Interviewer: An aspartate sits on a loop of our target, the integrase DNA-binding domain-containing protein from Pseudomonadota, amid an antibody Fv's footprint.

The target is: MPLSDIACKRAKPKDKPYRLSDGDGLYLRVQTNGSKLWQLRYLYLDKENILSFGQYPLVSLLGARGKRDEAKKLLIAGIDPAARRKQEKITAITEARGACAA

The starting Fv is: VH: EVQLVQSGAEVKKPGESLKISCKGSGYMDPLSLVHWVRQAPGQRLEWMGSISVLTGKPAYNQKFKDRFVFSLDTSVSTAYLQISSLKAEDTAVYYCARQENFDRDYWGQGTTVTVSS VL: DIQMTQSPSSVSASVGDRVTITCSASQGIDDYLNWYQQKPGKAPKLLIYHADILASGVPSRFSGSGSGTDFTLTISSLQPEDFATYYCQYDYGSRATFGGGTKLEIK

Backbone model:
Amino acid sequence: MPLSDIACKRAKPKDKPYRLSDGDGLYLRVQTNGSKLWQLRYLYLDKENILSFGQYPLVSLLGARGKRDEAKKLLIAGIDPAARRKQEKITAITEARGACAA
Amino acid sequence: EVQLVQSGAEVKKPGESLKISCKGSGYMDPLSLVHWVRQAPGQRLEWMGSISVLTGKPAYNQKFKDRFVFSLDTSVSTAYLQISSLKAEDTAVYYCARQENFDRDYWGQGTTVTVSS
Amino acid sequence: DIQMTQSPSSVSASVGDRVTITCSASQGIDDYLNWYQQKPGKAPKLLIYHADILASGVPSRFSGSGSGTDFTLTISSLQPEDFATYYCQYDYGSRATFGGGTKLEIK
Repeated sequence: MPLSDIACKRAKPKDKPYRLSDGDGLYLRVQTNGSKLWQLRYLYLDKENILSFGQYPLVSLLGARGKRDEAKKLLIAGIDPAARRKQEKITAITEARGACAA
Repeated sequence: EVQLVQSGAEVKKPGESLKISCKGSGYMDPLSLVHWVRQAPGQRLEWMGSISVLTGKPAYNQKFKDRFVFSLDTSVSTAYLQISSLKAEDTAVYYCARQENFDRDYWGQGTTVTVSS
Repeated sequence: DIQMTQSPSSVSASVGDRVTITCSASQGIDDYLNWYQQKPGKAPKLLIYHADILASGVPSRFSGSGSGTDFTLTISSLQPEDFATYYCQYDYGSRATFGGGTKLEIK
């Protein structure tokens, strides 16, 4: 059963972290302190991995679904979305340091 | 909705071979796995292995790595299980199951295989 | 290889009863556990995935819990259609193992 924005908003913390599924590997994880974290669970090279997409409501349900769709495109192309994110971060830091050195 | 239709029942003698087909209706998600599961009469479900739709790479339970071959023909949305050198203990119902994104799980109706002399 | 041990092997219960079925893994498997229901002559049906997420269309009387090595399937109030065999399954991409099953029979 896919999530609604109301279900995301009304989710309350419990004694332990829990999660609500939107389907297609997208979860809203509700922490004991009440924070709500988007996570994509996916398979890459026969292993299950997890990729975080940030917090609800700053990242909306629609926004999280968009990030899932982009990750799916990478997976179909044989690219690990987590590795792509890490490389993009490294590249940004390297370019910033290079610009300062110039 | 995805429906998986398997080929019909088979009666075989020891030493023969067979090939079970598992045809899905509609689009086959490239990120799915096709699992093969068997169930001997009165016994538990037994996971035989899986094959990735995207890569075509199979992964076998060690018990099934020698006489069992998984394959795909994505152009017709069909997975295959080939069994060679059949033994009496291969008598079972064989299921295919397509798993898409953990939460979408589609099963074929099963193919009954009887191996007797 | 990871082995899955279910208990009990069978349960006799009445409509309306609360039933608990357990599954133990030979080593830690995080939450990579599914629960299946199988009726005679039918393919298995997914009930629970990732230990505690209810599959689409599955009644809310079914619930899963656990992580690591010990897992539980609970049926809060049995209905006539719930009499079946239940299997846990470790499922981690290219590797999976079913438990021995628990046959749930009418008392």

How do they meet?

Designer: That aspartate, Asp24, faces CDR-H3. CDR-H1 covers a helix, and the light chain lies across strands. H: and L: mark the heavy and light chains, numbered sequentially; unprefixed residues are the target's. Structures and outcomes are all computed, with a model's score standing in for an assay. Each candidate is compared with the reference, the best design so far.

Interviewer: Take H:S52I, H:N101P and L:Y92K. H:Ser52 has no steady partner, H:Asn101 hydrogen-bonds Asp24, and L:Tyr92 rests against Lys47 and Glu48.

Designer: Computed binding goes down. The pose shifts: isoleucine reaches Leu45 and Asp46, proline's backbone bonds to Leu43, and lysine grazes Asp46. Lost contacts with Lys72, Ile76 and Arg41 probably outweigh the gains.

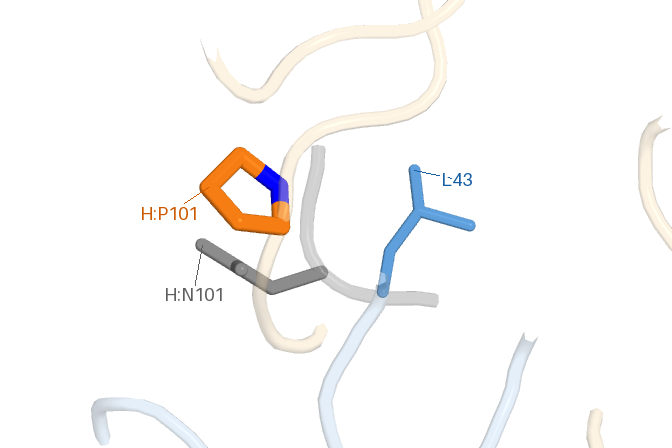
H:N101P near Leu43, old binder overlaid on the new pose, with old side chains gray, new orange and target residues blue. These views use one predicted model apiece and draw its polar contacts as dashes; the text goes by what most predictions agree on, which may be fewer bonds.

Interviewer: What about H:P30L, H:R104W and L:I53T? H:Pro30 touches Ile76, H:Arg104 salt-bridges Asp24, and L:Ile53 lies against Arg19 and Tyr27.

Designer: This candidate is far inferior by the score and cannot be placed reliably. Losing charge and hydrophobic contact together may be responsible.

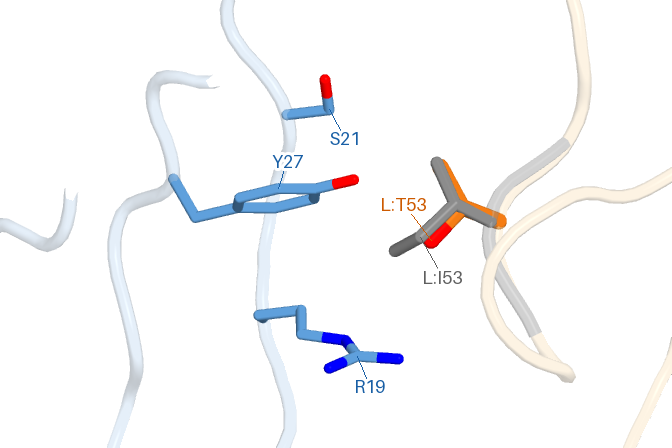
L:I53T on the earlier pose, near Arg19, Ser21 and Tyr27.

Interviewer: And L:Y32Q, L:Y49H and L:S56V? L:Tyr32 leans on Glu48, framework L:Tyr49 hydrogen-bonds Ser21, and L:Ser56 brushes Met1.

Designer: They are predicted to be neutral. Glutamine hydrogen-bonds Glu48, histidine meets Tyr27, and valine stays peripheral. The H:Arg104 salt bridge disappears, so gains and losses may cancel.

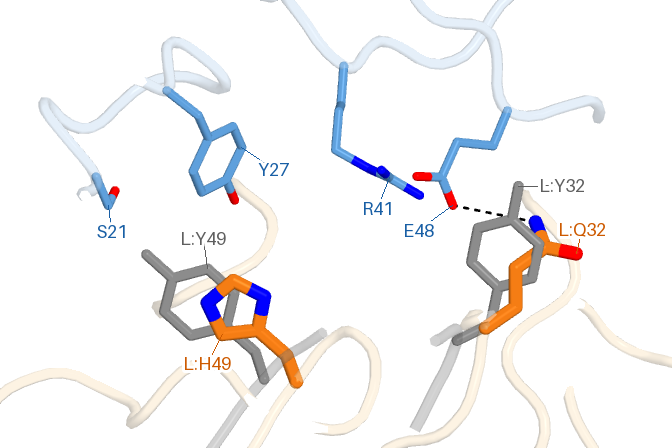
L:Y32Q and L:Y49H with Ser21, Tyr27, Arg41 and Glu48.

Interviewer: Consider H:L33I, L:Y32S and L:I53L, where the original residues contact Leu43, Glu48, and Arg19 with Tyr27, respectively.

Designer: Computed binding hardly moves. Leucine keeps both partners, while isoleucine and serine only skim theirs, suggesting those two contacts contribute modestly.

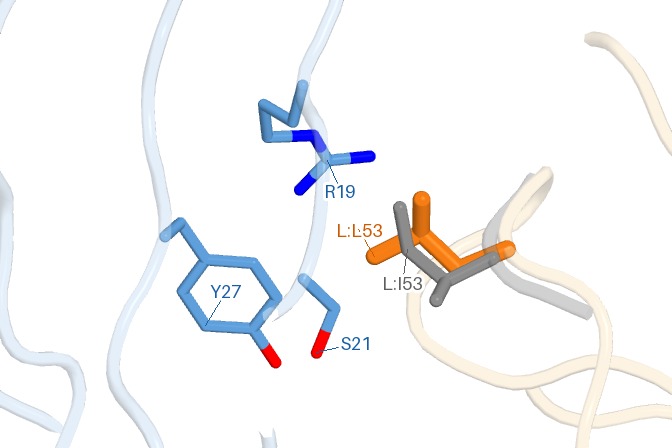
L:I53L beside Arg19, Ser21 and Tyr27.

Interviewer: How about H:F102L, H:R104S and L:G93A? H:Phe102 nestles among Arg41, Tyr42, Leu43 and Glu48, H:Arg104 pairs with Asp24, and L:Gly93 grazes Leu43 and Asp46.

Designer: The candidate is predicted to bind much more weakly, with no dependable pose. Leucine may not fill the ring's place, though either companion could matter.

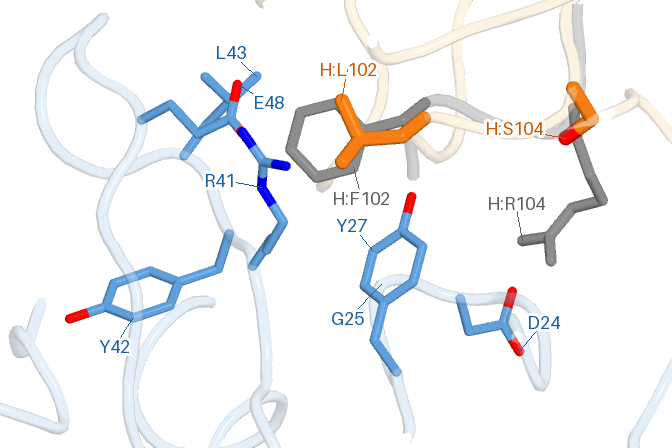
H:F102L and H:R104S on the earlier pose, near Asp24, Arg41, Tyr42 and Leu43.

Interviewer: Take H:L31F, H:L54M and L:D31I. H:Leu31 sits against Lys72, Leu75 and Ile76, H:Leu54 touches Ile76, and L:Asp31 salt-bridges Arg19 and Arg41.

Designer: Computed binding drops sharply, leaving the placement uncertain. Isoleucine cannot balance the arginines' charge, and the helix may fit the replacements poorly.

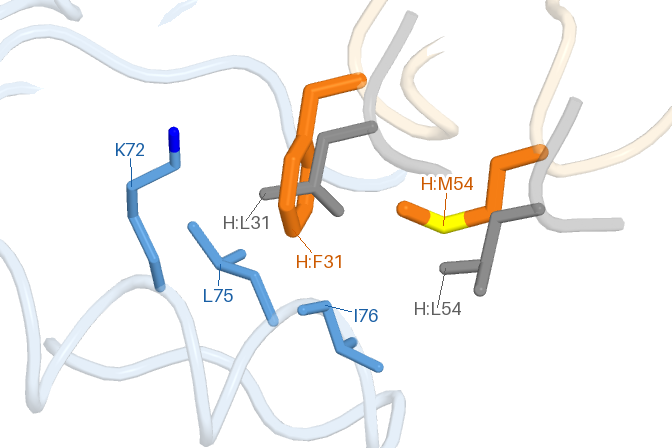
H:L31F and H:L54M beside Lys72, Leu75 and Ile76.

Interviewer: What of H:L31G, H:R104L and L:Y32W, at residues contacting the helix, Asp24 and Glu48 respectively?

Designer: They are predicted to be strongly deleterious, and no trustworthy pose emerges. Glycine offers the helix no side chain and leucine offers Asp24 no charge; either could contribute.

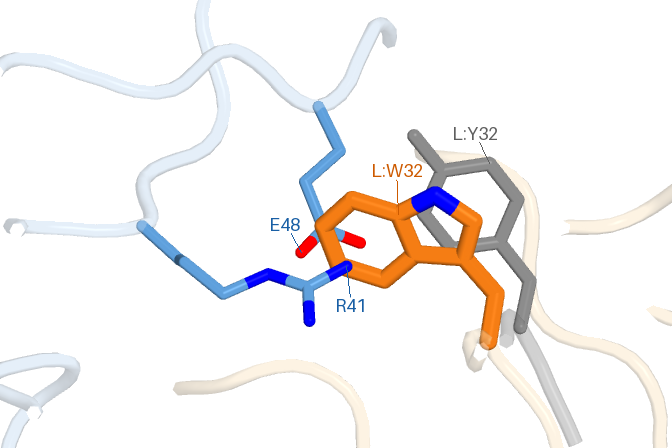
L:Y32W on the earlier pose, near Arg41 and Glu48.

Interviewer: And H:L31M, H:R104N and L:Y49N? The originals engage the helix, Asp24 and Ser21.

Designer: By the score, this is far inferior. Methionine keeps Leu75 and Ile76 but loses Lys72, H:Asn104 finds no stable partner, and L:Asn49 just skims Tyr27. H:Asn101 also loses its hydrogen bond to Asp24, so the interface seems to loosen broadly.

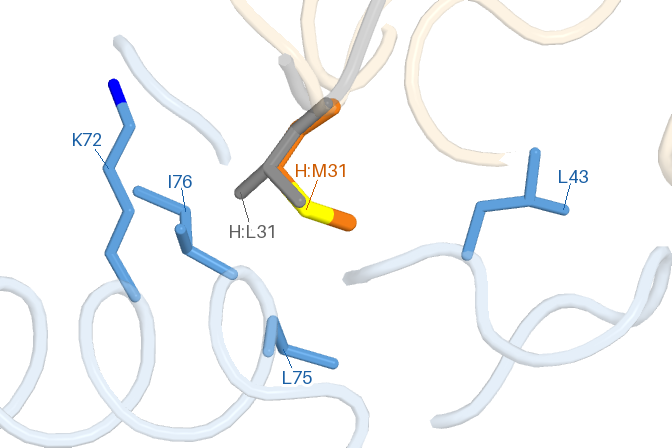
H:L31M with Leu43, Lys72, Leu75 and Ile76.

Interviewer: Consider H:E100T, H:N101I and L:Y92K. H:Glu100 lacks a regular contact, H:Asn101 bonds to Asp24, and L:Tyr92 covers Lys47 and Glu48.

Designer: Much weaker binding is predicted, without a credible pose. Isoleucine's side chain cannot hydrogen-bond Asp24, and lysine may be a poor substitute for tyrosine's flat ring.

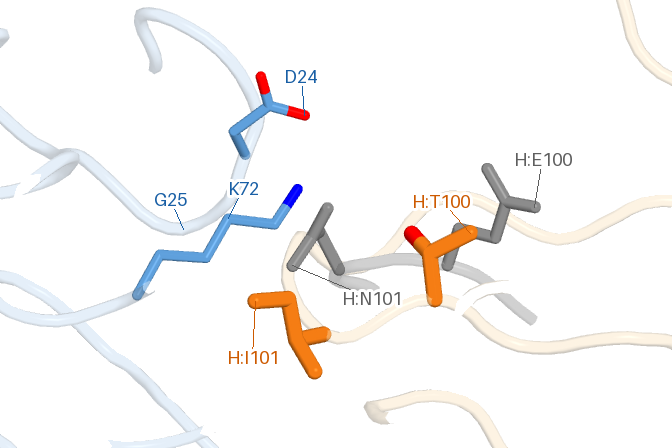
H:N101I and H:E100T on the earlier pose, near Asp24, Gly25 and Lys72.

Interviewer: How do H:L54R, H:F102E and L:S56I fare? H:Leu54 touches Ile76, H:Phe102 lies on the stretch from Arg41 to Leu43 and on Glu48, and L:Ser56 brushes Met1.

Designer: Computed binding falls steeply, and the model cannot settle the complex. Charges replace hydrophobic contacts, and glutamate might repel Glu48.

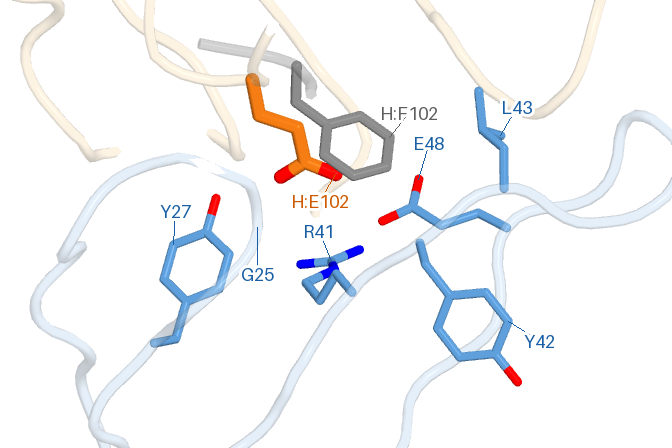
H:F102E on the earlier pose, near Arg41, Tyr42, Leu43 and Glu48.

Interviewer: What about H:L31T, H:N101K and L:Y32L, whose predecessors meet the helix, Asp24 and Glu48?

Designer: The set is predicted to be highly deleterious, with no reliable placement. Lysine's attraction to Asp24, if any, is apparently insufficient, and threonine may cover the helix poorly.

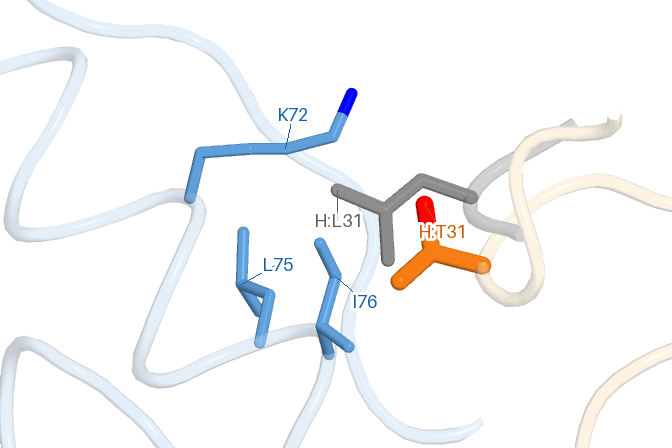
H:L31T beside Lys72, Leu75 and Ile76.

Interviewer: Take L:Y49H, L:S56Y and L:S94H. L:Tyr49 bonds to Ser21, L:Ser56 grazes Met1, and L:Ser94 touches Asp46.

Designer: This candidate is predicted to bind more tightly and becomes the reference, carrying all three mutations. L:His94 reaches Leu43 as well as Asp46, while L:His49 and L:Tyr56 make only glancing contacts. The larger ring at L:94 plausibly helps, though it isn't isolated. The gain comes despite losing the H:Arg104 salt bridge and L:His50's contacts with Tyr27.

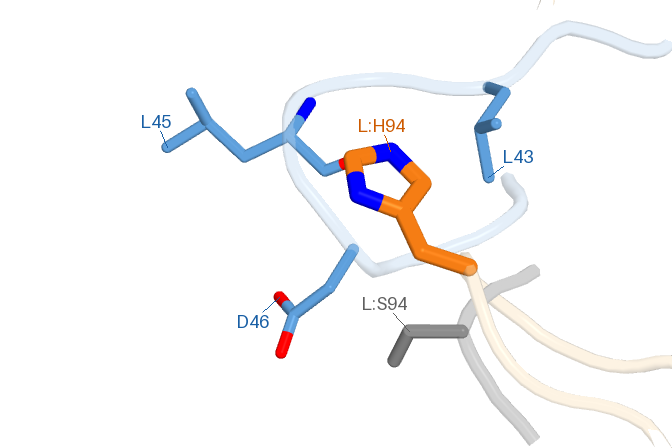
L:S94H with Leu43, Leu45 and Asp46.

Interviewer: What about L:H49Y, L:Y56S and L:D91E? L:His49 skims Tyr27, L:Tyr56 brushes Met1 and Pro2, and L:Asp91 grazes Glu48.

Designer: Computed binding goes up, making this the reference. Two mutations are reversions. L:Tyr49 regains Ser21, and the H:Arg104 salt bridge and L:His50's Tyr27 contacts return, probably helping, although L:His50 loses its bond to Glu48. L:Glu91 still only grazes Glu48, so contacts don't explain its role.

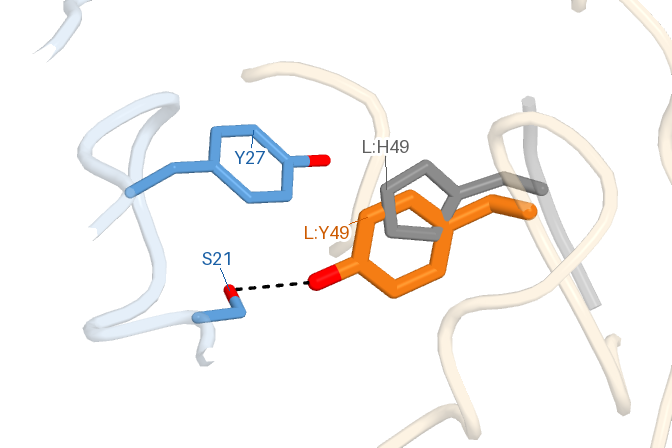
L:H49Y beside Ser21 and Tyr27.

Interviewer: And H:N101F, H:R104Y and L:D30G? Both heavy-chain residues bind Asp24; L:Asp30 has no lasting contact.

Designer: The candidate is far inferior by the score, its pose unresolved. Bulky rings probably suit the aspartate less well than an amide and a positive charge.

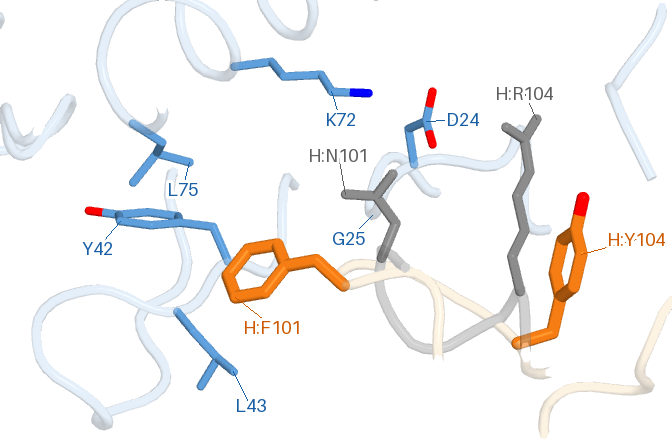
H:N101F and H:R104Y near Asp24, Gly25, Tyr42 and Lys72.

Interviewer: Consider L:Y32I, L:Y49L and L:E91D. L:Tyr32 rests on Glu48, L:Tyr49 bonds to Ser21, and L:Glu91 brushes Glu48.

Designer: Computed binding declines greatly, with no convincing pose. Purely hydrocarbon side chains may suit these polar partners poorly, but the reversion could also contribute.

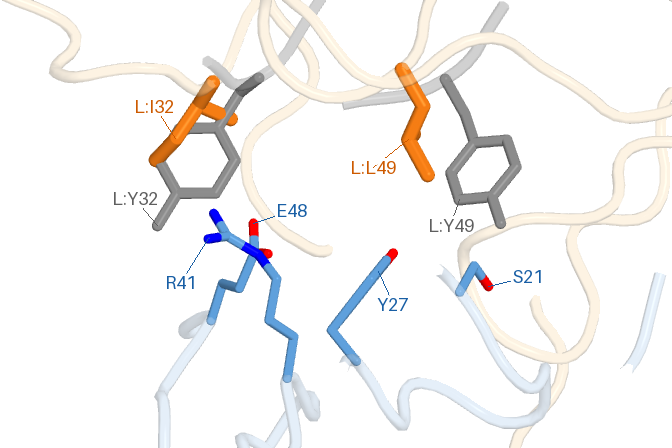
L:Y32I and L:Y49L with Ser21, Tyr27, Arg41 and Glu48.

Interviewer: Which design is best overall?

Designer: The one with L:S94H and L:D91E, predicted to bind much more tightly than the start, with moderate confidence in its interface. L:His94 contacts Leu43, Leu45 and Asp46 and hydrogen-bonds Leu45's backbone, while L:Tyr92 and L:Gly93 form hydrogen bonds with Glu48.

Its sequence is: VH: EVQLVQSGAEVKKPGESLKISCKGSGYMDPLSLVHWVRQAPGQRLEWMGSISVLTGKPAYNQKFKDRFVFSLDTSVSTAYLQISSLKAEDTAVYYCARQENFDRDYWGQGTTVTVSS VL: DIQMTQSPSSVSASVGDRVTITCSASQGIDDYLNWYQQKPGKAPKLLIYHADILASGVPSRFSGSGSGTDFTLTISSLQPEDFATYYCQYEYGHRATFGGGTKLEIK

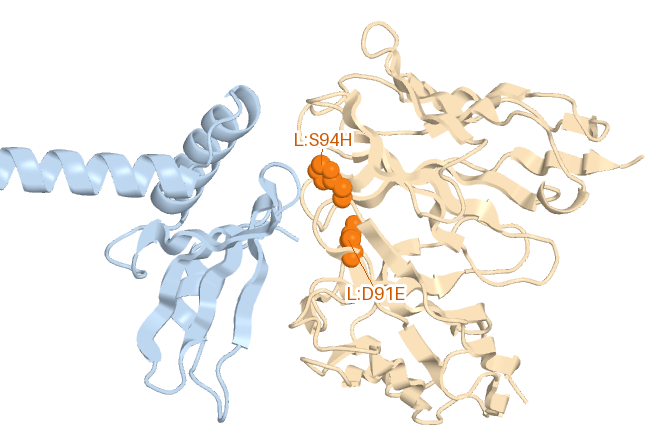
The final complex, target pale blue and binder pale orange, with changed side chains as orange spheres.

Interviewer: What does this target want from a binder?

Designer: Mutations come in groups, so individual preferences are inferences. The predictions favor leucines at H:31 and H:54 against the helix, phenylalanine at H:102 on the strands, and asparagine at H:101 with arginine at H:104 facing Asp24, although that salt bridge can lapse. In the light chain they favor aspartate at L:31 for the arginines, tyrosines at L:49 and L:92, and histidine at L:94 alongside glutamate at L:91. Conservative swaps at H:33 and L:53 appear tolerated, as do glutamine and serine at L:32. They disfavor charges replacing hydrophobic contacts, and hydrophobic side chains replacing the partners of Asp24, Arg19 and Arg41.